Target, a TIR domain-containing protein from Phaseoleae: MGEHGEEEERLGFTYDVFISFRGEDTRNNFIGHLRRELDGKGIKSFNDDKNMRTGESLPPDLSKAIEESKIFIVVFSENYASSRWCLDELVRIIERSKMKEKKQLVYPVFYHVDPSDIRHERNSFGKHMKAHENDIAKESQMQAWRSALSQAVDFPGKHITTGYV

Starting minibinder, 83 residues: PSEEEKDEVRLMIKILGALAILDGLSTDEEVEEWGKEAKKLLRRMMGDEKYEELKDFIDEEVEKLIKRLKKRVKELREAEEAQ

The predicted pose of the binder on its target:
Amino acid sequence: MGEHGEEEERLGFTYDVFISFRGEDTRNNFIGHLRRELDGKGIKSFNDDKNMRTGESLPPDLSKAIEESKIFIVVFSENYASSRWCLDELVRIIERSKMKEKKQLVYPVFYHVDPSDIRHERNSFGKHMKAHENDIAKESQMQAWRSALSQAVDFPGKHITTGYV
Amino acid sequence: PSEEEKDEVRLMIKILGALAILDGLSTDEEVEEWGKEAKKLLRRMMGDEKYEELKDFIDEEVEKLIKRLKKRVKELREAEEAQ
Repeated sequence: MGEHGEEEERLGFTYDVFISFRGEDTRNNFIGHLRRELDGKGIKSFNDDKNMRTGESLPPDLSKAIEESKIFIVVFSENYASSRWCLDELVRIIERSKMKEKKQLVYPVFYHVDPSDIRHERNSFGKHMKAHENDIAKESQMQAWRSALSQAVDFPGKHITTGYV
Repeated sequence: PSEEEKDEVRLMIKILGALAILDGLSTDEEVEEWGKEAKKLLRRMMGDEKYEELKDFIDEEVEKLIKRLKKRVKELREAEEAQ
């Protein structure tokens, strides 16, 4: 019986929160401030710095963090869908949300984006998905990405319409 | 309601509070309105039956967070005025 293991694994997870986001879009340091506020409340979050990752598949440490996080905060932003990494990550997150034996929750944050544009591939989301389709993405991969985006925006979520500075 | 369910709700409420600060709330009235919206969101996430089982707990936890948010908003405003 570990002394502090209870705090690190309360609810049966290594992390309380996994944050999925596109670093390019957080110009006003939104993610940094979100993590600071979470830390101040004693919430253990996984730092997914996709800016440093370039491989074609999710690395093992990222896959494990997704399996071991109780809540997924998915920050949808203007360029979220431009990243194959974000889209692949989202597919895995949606897969985890359907698991019966280990309840993991999805909480979308619509950061200056309209969820209907995500669902219907309008504006920036339409541009990025079309670019992936033209850039030799397989039909099955496009279907998986579209399905994940559509399911993610159906979760109750938070709309951020005023700027954080 | 089980302690695990309460811990899960407590975690969700804390996350909503963190996002509220980033949403730019600036007045006590805005924090009170945030509290009402947070409860509506929790109800959609949990479903009506589970929400009603935990309603008294949720009301208490959201009220506690409202008090803390009002303090936090005041601190941020005072820090801006000091610059």

The site was a hydrophobic patch, including target Val17, Leu34, Ile71 and Tyr107, bordered by charged Glu37, Lys41, Lys70 and Lys158. Binder helix 1 covered the patch, helix 2 lay against target Pro156, and helix 3 reached target Glu37. Nothing was measured: all structures and outcomes are computed predictions.

## Glu8 to tyrosine

With tyrosine in place of Glu8, the complex was predicted to be far more stable than with the starting binder. This helix 1 position gave up a salt bridge to target Lys70 but still rested against it, now also contacting target Ile71, Lys103 and Leu105 and hydrogen-bonding to the Lys103 backbone. The longer reach probably explained the gain. This variant became the current lead.

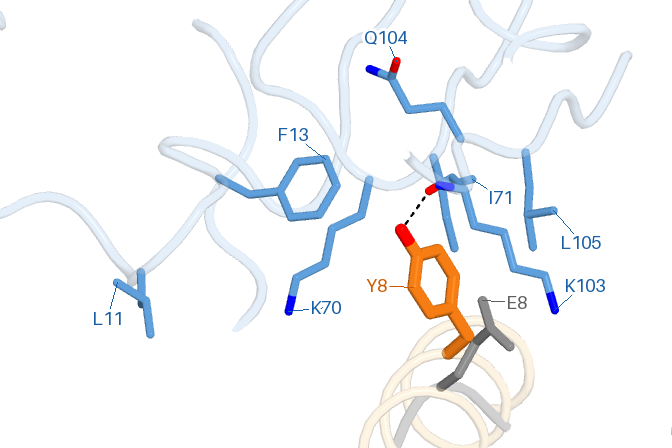
Tyrosine (orange) in place of Glu8 (gray), with target Lys70, Ile71, Lys103 and Leu105 (blue). In every panel, a dashed line is a polar contact in that particular model; the text goes by what most predictions agree on, which may be fewer bonds.

## Leu69 to arginine

The model indicated that arginine in place of Leu69, on helix 3, greatly weakened the interface relative to the current lead. Neither residue touched the target consistently, so direct contacts did not explain the loss. Added positive charge near target Lys41 may have contributed.

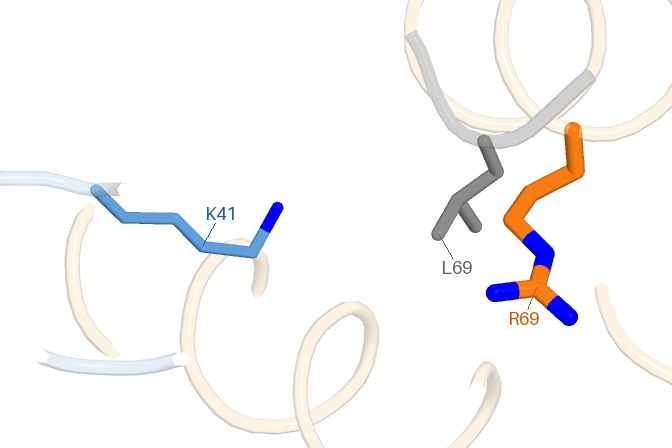
Arginine in place of Leu69, with target Lys41.

## Lys14 to methionine

In the variant with methionine in place of Lys14, the predicted interaction was much weaker. Both side chains lay against target Lys41 and Ile43, leaving the cause unclear, although farther along helix 1, binder Asp23 lost contacts with target Ile160 and Thr162.

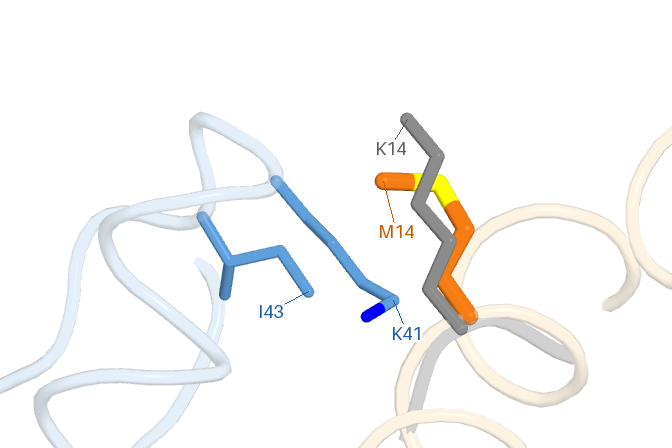
Methionine in place of Lys14, with target Lys41 and Ile43.

## Ala18 to glycine

Glycine in place of Ala18 was flagged for a predicted loss of affinity. Alanine had only grazed target Leu34, Glu37, Leu38 and Lys41, and glycine no longer reached the leucines. Its flexibility may have loosened helix 1, which also lost packing elsewhere.

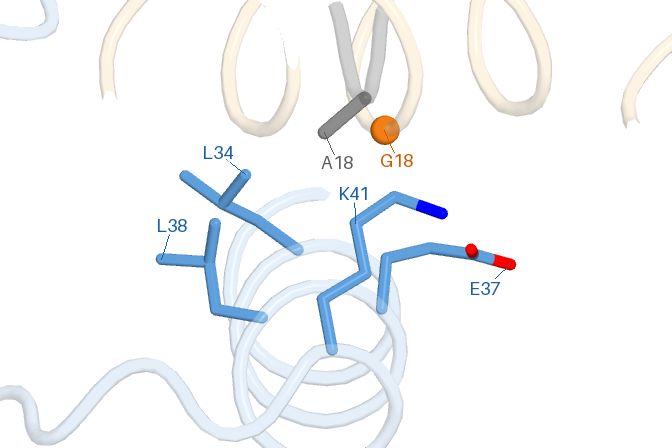
Glycine in place of Ala18, with target Leu34, Glu37, Leu38 and Lys41.

## Leu16 to asparagine

Here asparagine in place of Leu16 raised predicted binding. Packing against target Tyr107 gave way to a hydrogen bond, and neighboring binder Ile15 gained contact with that tyrosine. A smaller, polar side chain apparently suited this edge of the patch. The mutation joined Tyr8 in the current lead.

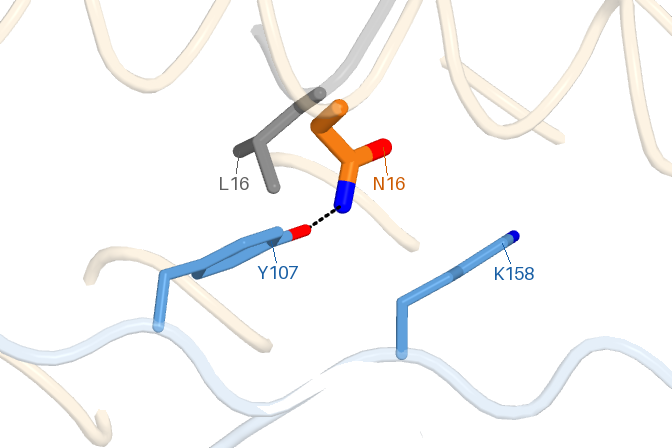
Asparagine in place of Leu16, with target Tyr107 and Lys158.

## Tyr8 to arginine

With arginine in place of Tyr8, the complex was predicted to be about as stable as before. Arginine brought a like charge near target Lys70 but preserved the contact with target Leu105 and the hydrogen bond to the Lys103 backbone, suggesting that these mattered more than an aromatic ring. Tyr8 was retained.

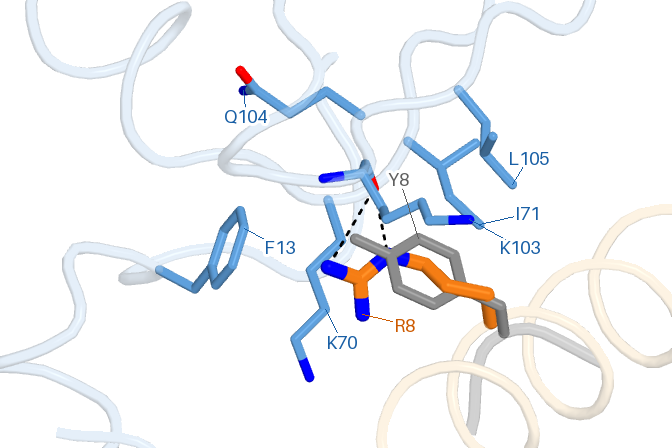
Arginine in place of Tyr8, with target Phe13, Lys70, Lys103 and Leu105.

## Ile21 to histidine

According to the model, histidine in place of Ile21 weakened the interface. Either residue met target Glu37 from helix 1, so that contact did not explain the result. The cost may have been indirect, as binder Leu19 lost contact with target Leu34.

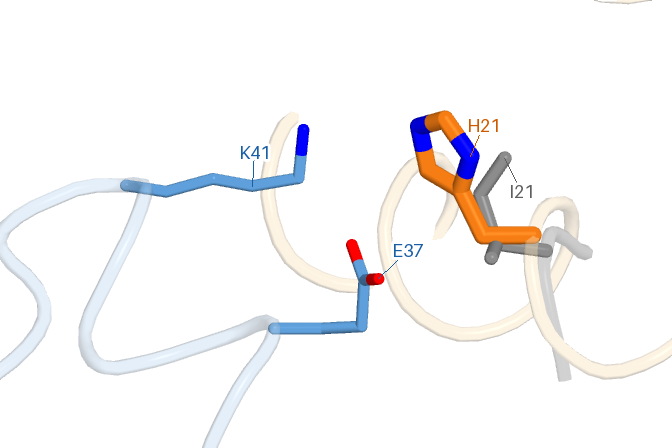
Histidine in place of Ile21, with target Glu37 and Lys41.

## Asp23 to threonine

In the variant with threonine in place of Asp23, the computed interaction was weakened. At the end of helix 1, aspartate had hydrogen-bonded to target Thr161 and Thr162, engaging the latter through its own backbone as well. Threonine kept only the packing against target Ile160, so the lost bonding was a plausible cause.

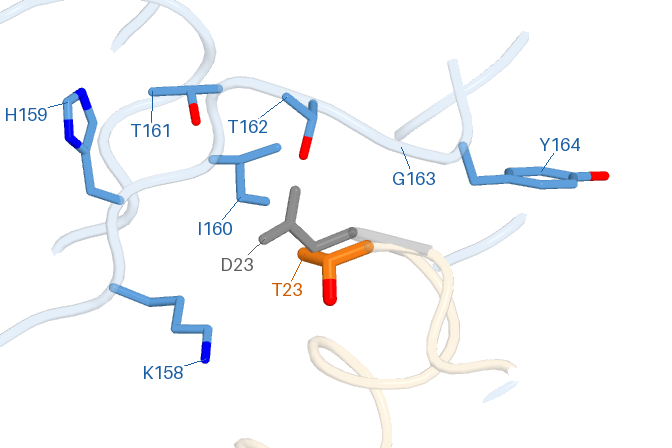
Threonine in place of Asp23, with target Ile160, Thr161 and Thr162.

## Leu65 to alanine

Alanine in place of Leu65 registered as roughly neutral for predicted affinity and was not kept. This helix 3 leucine had merely brushed target Lys41, so shortening it probably removed little of value.

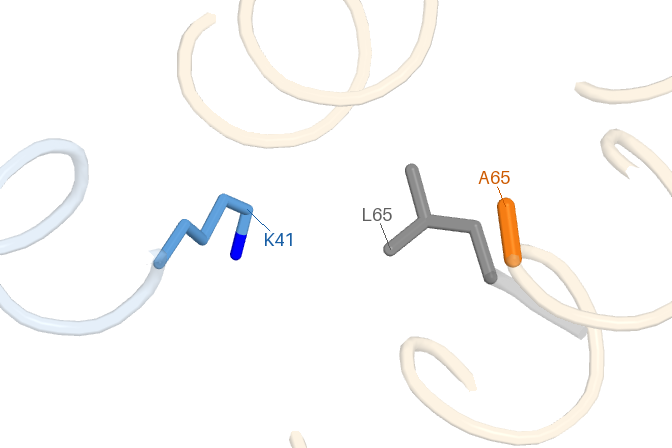
Alanine in place of Leu65, with target Lys41.

## Leu69 to glutamate

Here glutamate in place of Leu69 held predicted binding about steady. A glancing contact with target Lys41 became a salt bridge, but binder Asn16 and Leu41 lost contacts with target Tyr107, perhaps offsetting it. The contrast with arginine was consistent with a charge effect. Leu69 stayed.

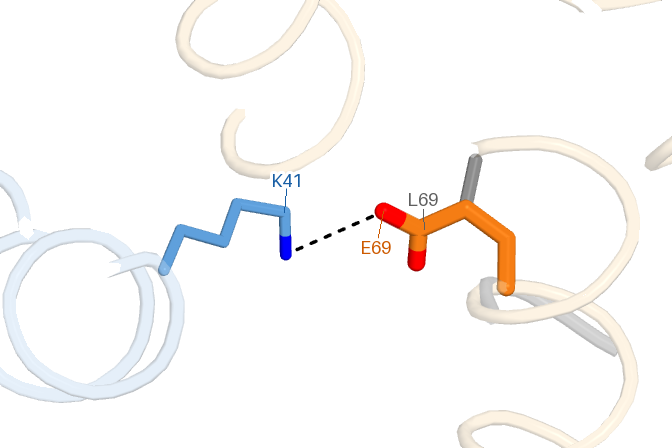
Glutamate in place of Leu69, with target Lys41.

## Arg68 to tryptophan

With tryptophan in place of Arg68, the expected stability of the complex was essentially unchanged. This helix 3 position traded a hydrogen bond to the target Gly40 backbone for packing against target Lys41, apparently an even exchange. Arg68 was retained.

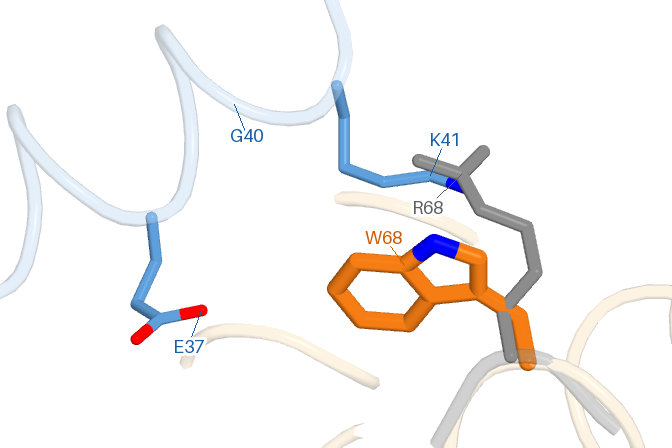
Tryptophan in place of Arg68, with target Glu37, Gly40 and Lys41.

## Ile15 to tyrosine

The model indicated that tyrosine in place of Ile15 severely weakened the interface. From the middle of helix 1, isoleucine had nestled among target Val17, Ile71, Ile73 and Tyr107. Tyrosine lost the Val17 contact, suggesting that its bulky ring and polar hydroxyl fitted this hydrophobic pocket poorly.

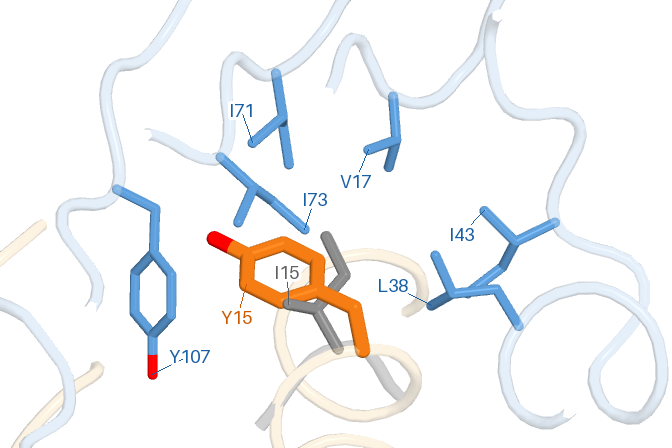
Tyrosine in place of Ile15, with target Val17, Ile71, Ile73 and Tyr107.

## Leu65 to glutamate

In the variant with glutamate in place of Leu65, the predicted interaction was strengthened. A marginal contact with target Lys41 became a salt bridge. Because alanine had been neutral here, the gain likely came from the negative charge rather than the removal of leucine. Binder Asn16 also switched its hydrogen bond from target Tyr107 to Lys158. Glu65 was carried into the current lead.

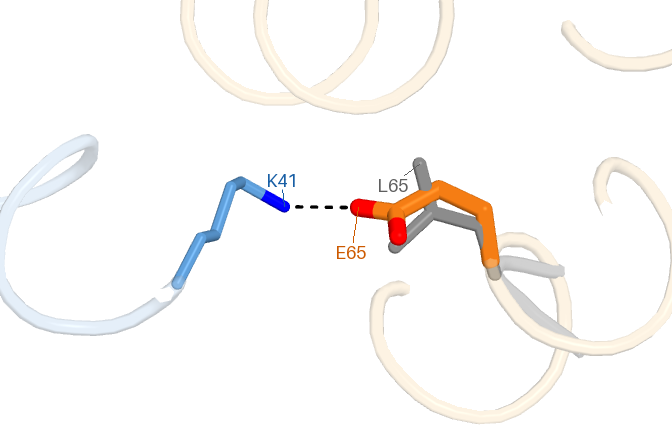
Glutamate in place of Leu65, with target Lys41.

## Asp23 to glycine

Glycine in place of Asp23 was flagged as making little difference to predicted affinity. The side-chain contacts with target Ile160, Thr161 and Thr162 disappeared, but the hydrogen bond from the binder backbone to Thr162 survived. Threonine had lost that bond, suggesting that backbone placement mattered more than the carboxylate. Asp23 stayed.

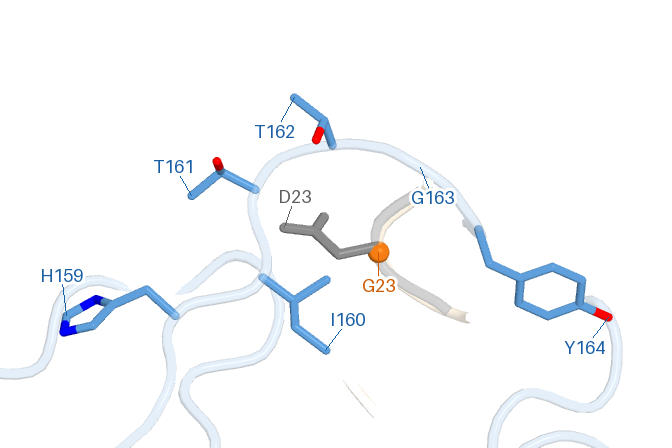
Glycine in place of Asp23, with target Ile160, Thr161 and Thr162.

## Met45 to isoleucine

Here isoleucine in place of Met45 left predicted binding about level. This helix 2 position kept its contact with target Pro156 and lost that with Tyr107, which appeared dispensable. The mutation was not adopted.

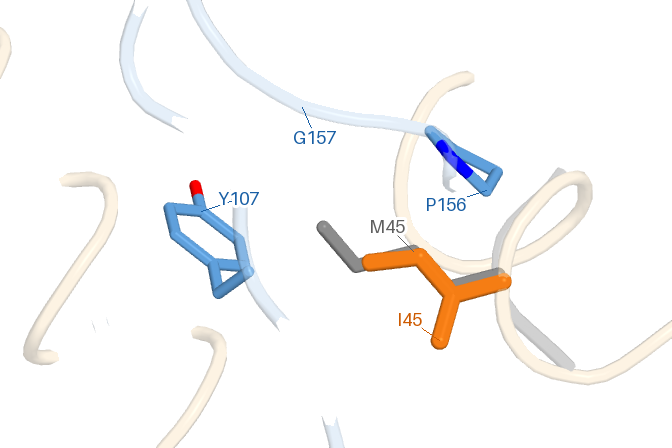
Isoleucine in place of Met45, with target Tyr107, Pro156 and Gly157.

## Final design and site preferences

The best design carried Tyr8, Asn16 and Glu65 and was predicted to bind far better than the start, with a confidently modelled interface.

Final sequence: PSEEEKDYVRLMIKINGALAILDGLSTDEEVEEWGKEAKKLLRRMMGDEKYEELKDFIDEEVEKEIKRLKKRVKELREAEEAQ

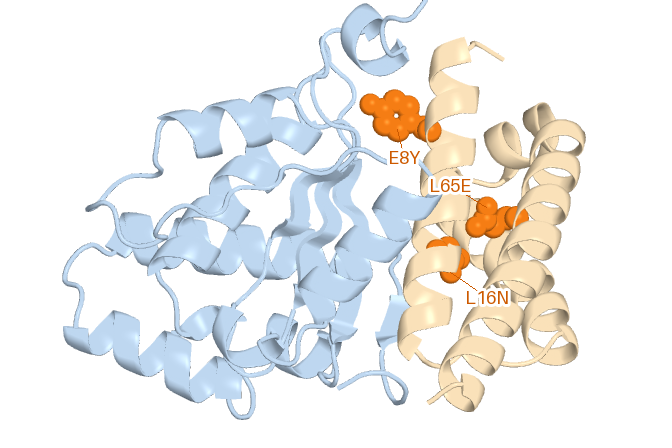
The final complex, with the target pale blue, the binder pale orange, and binder Tyr8, Asn16 and Glu65 as orange spheres.

The predictions favored an interface carried by binder helix 1, with aliphatic Leu11, Ile15, Leu19 and Leu22 over the hydrophobic patch, although only Ile15 among these was varied. Around that core, they favored a long hydrogen-bond donor at binder position 8 reaching target Lys103, a small polar residue at 16, and a backbone at 23 able to bond to target Thr162. On helix 3, they favored an acidic residue at 65 facing target Lys41.

The predictions argued most strongly against tyrosine at binder position 15, methionine at 14 and arginine at 69, and also against glycine at 18, histidine at 21 and threonine at 23.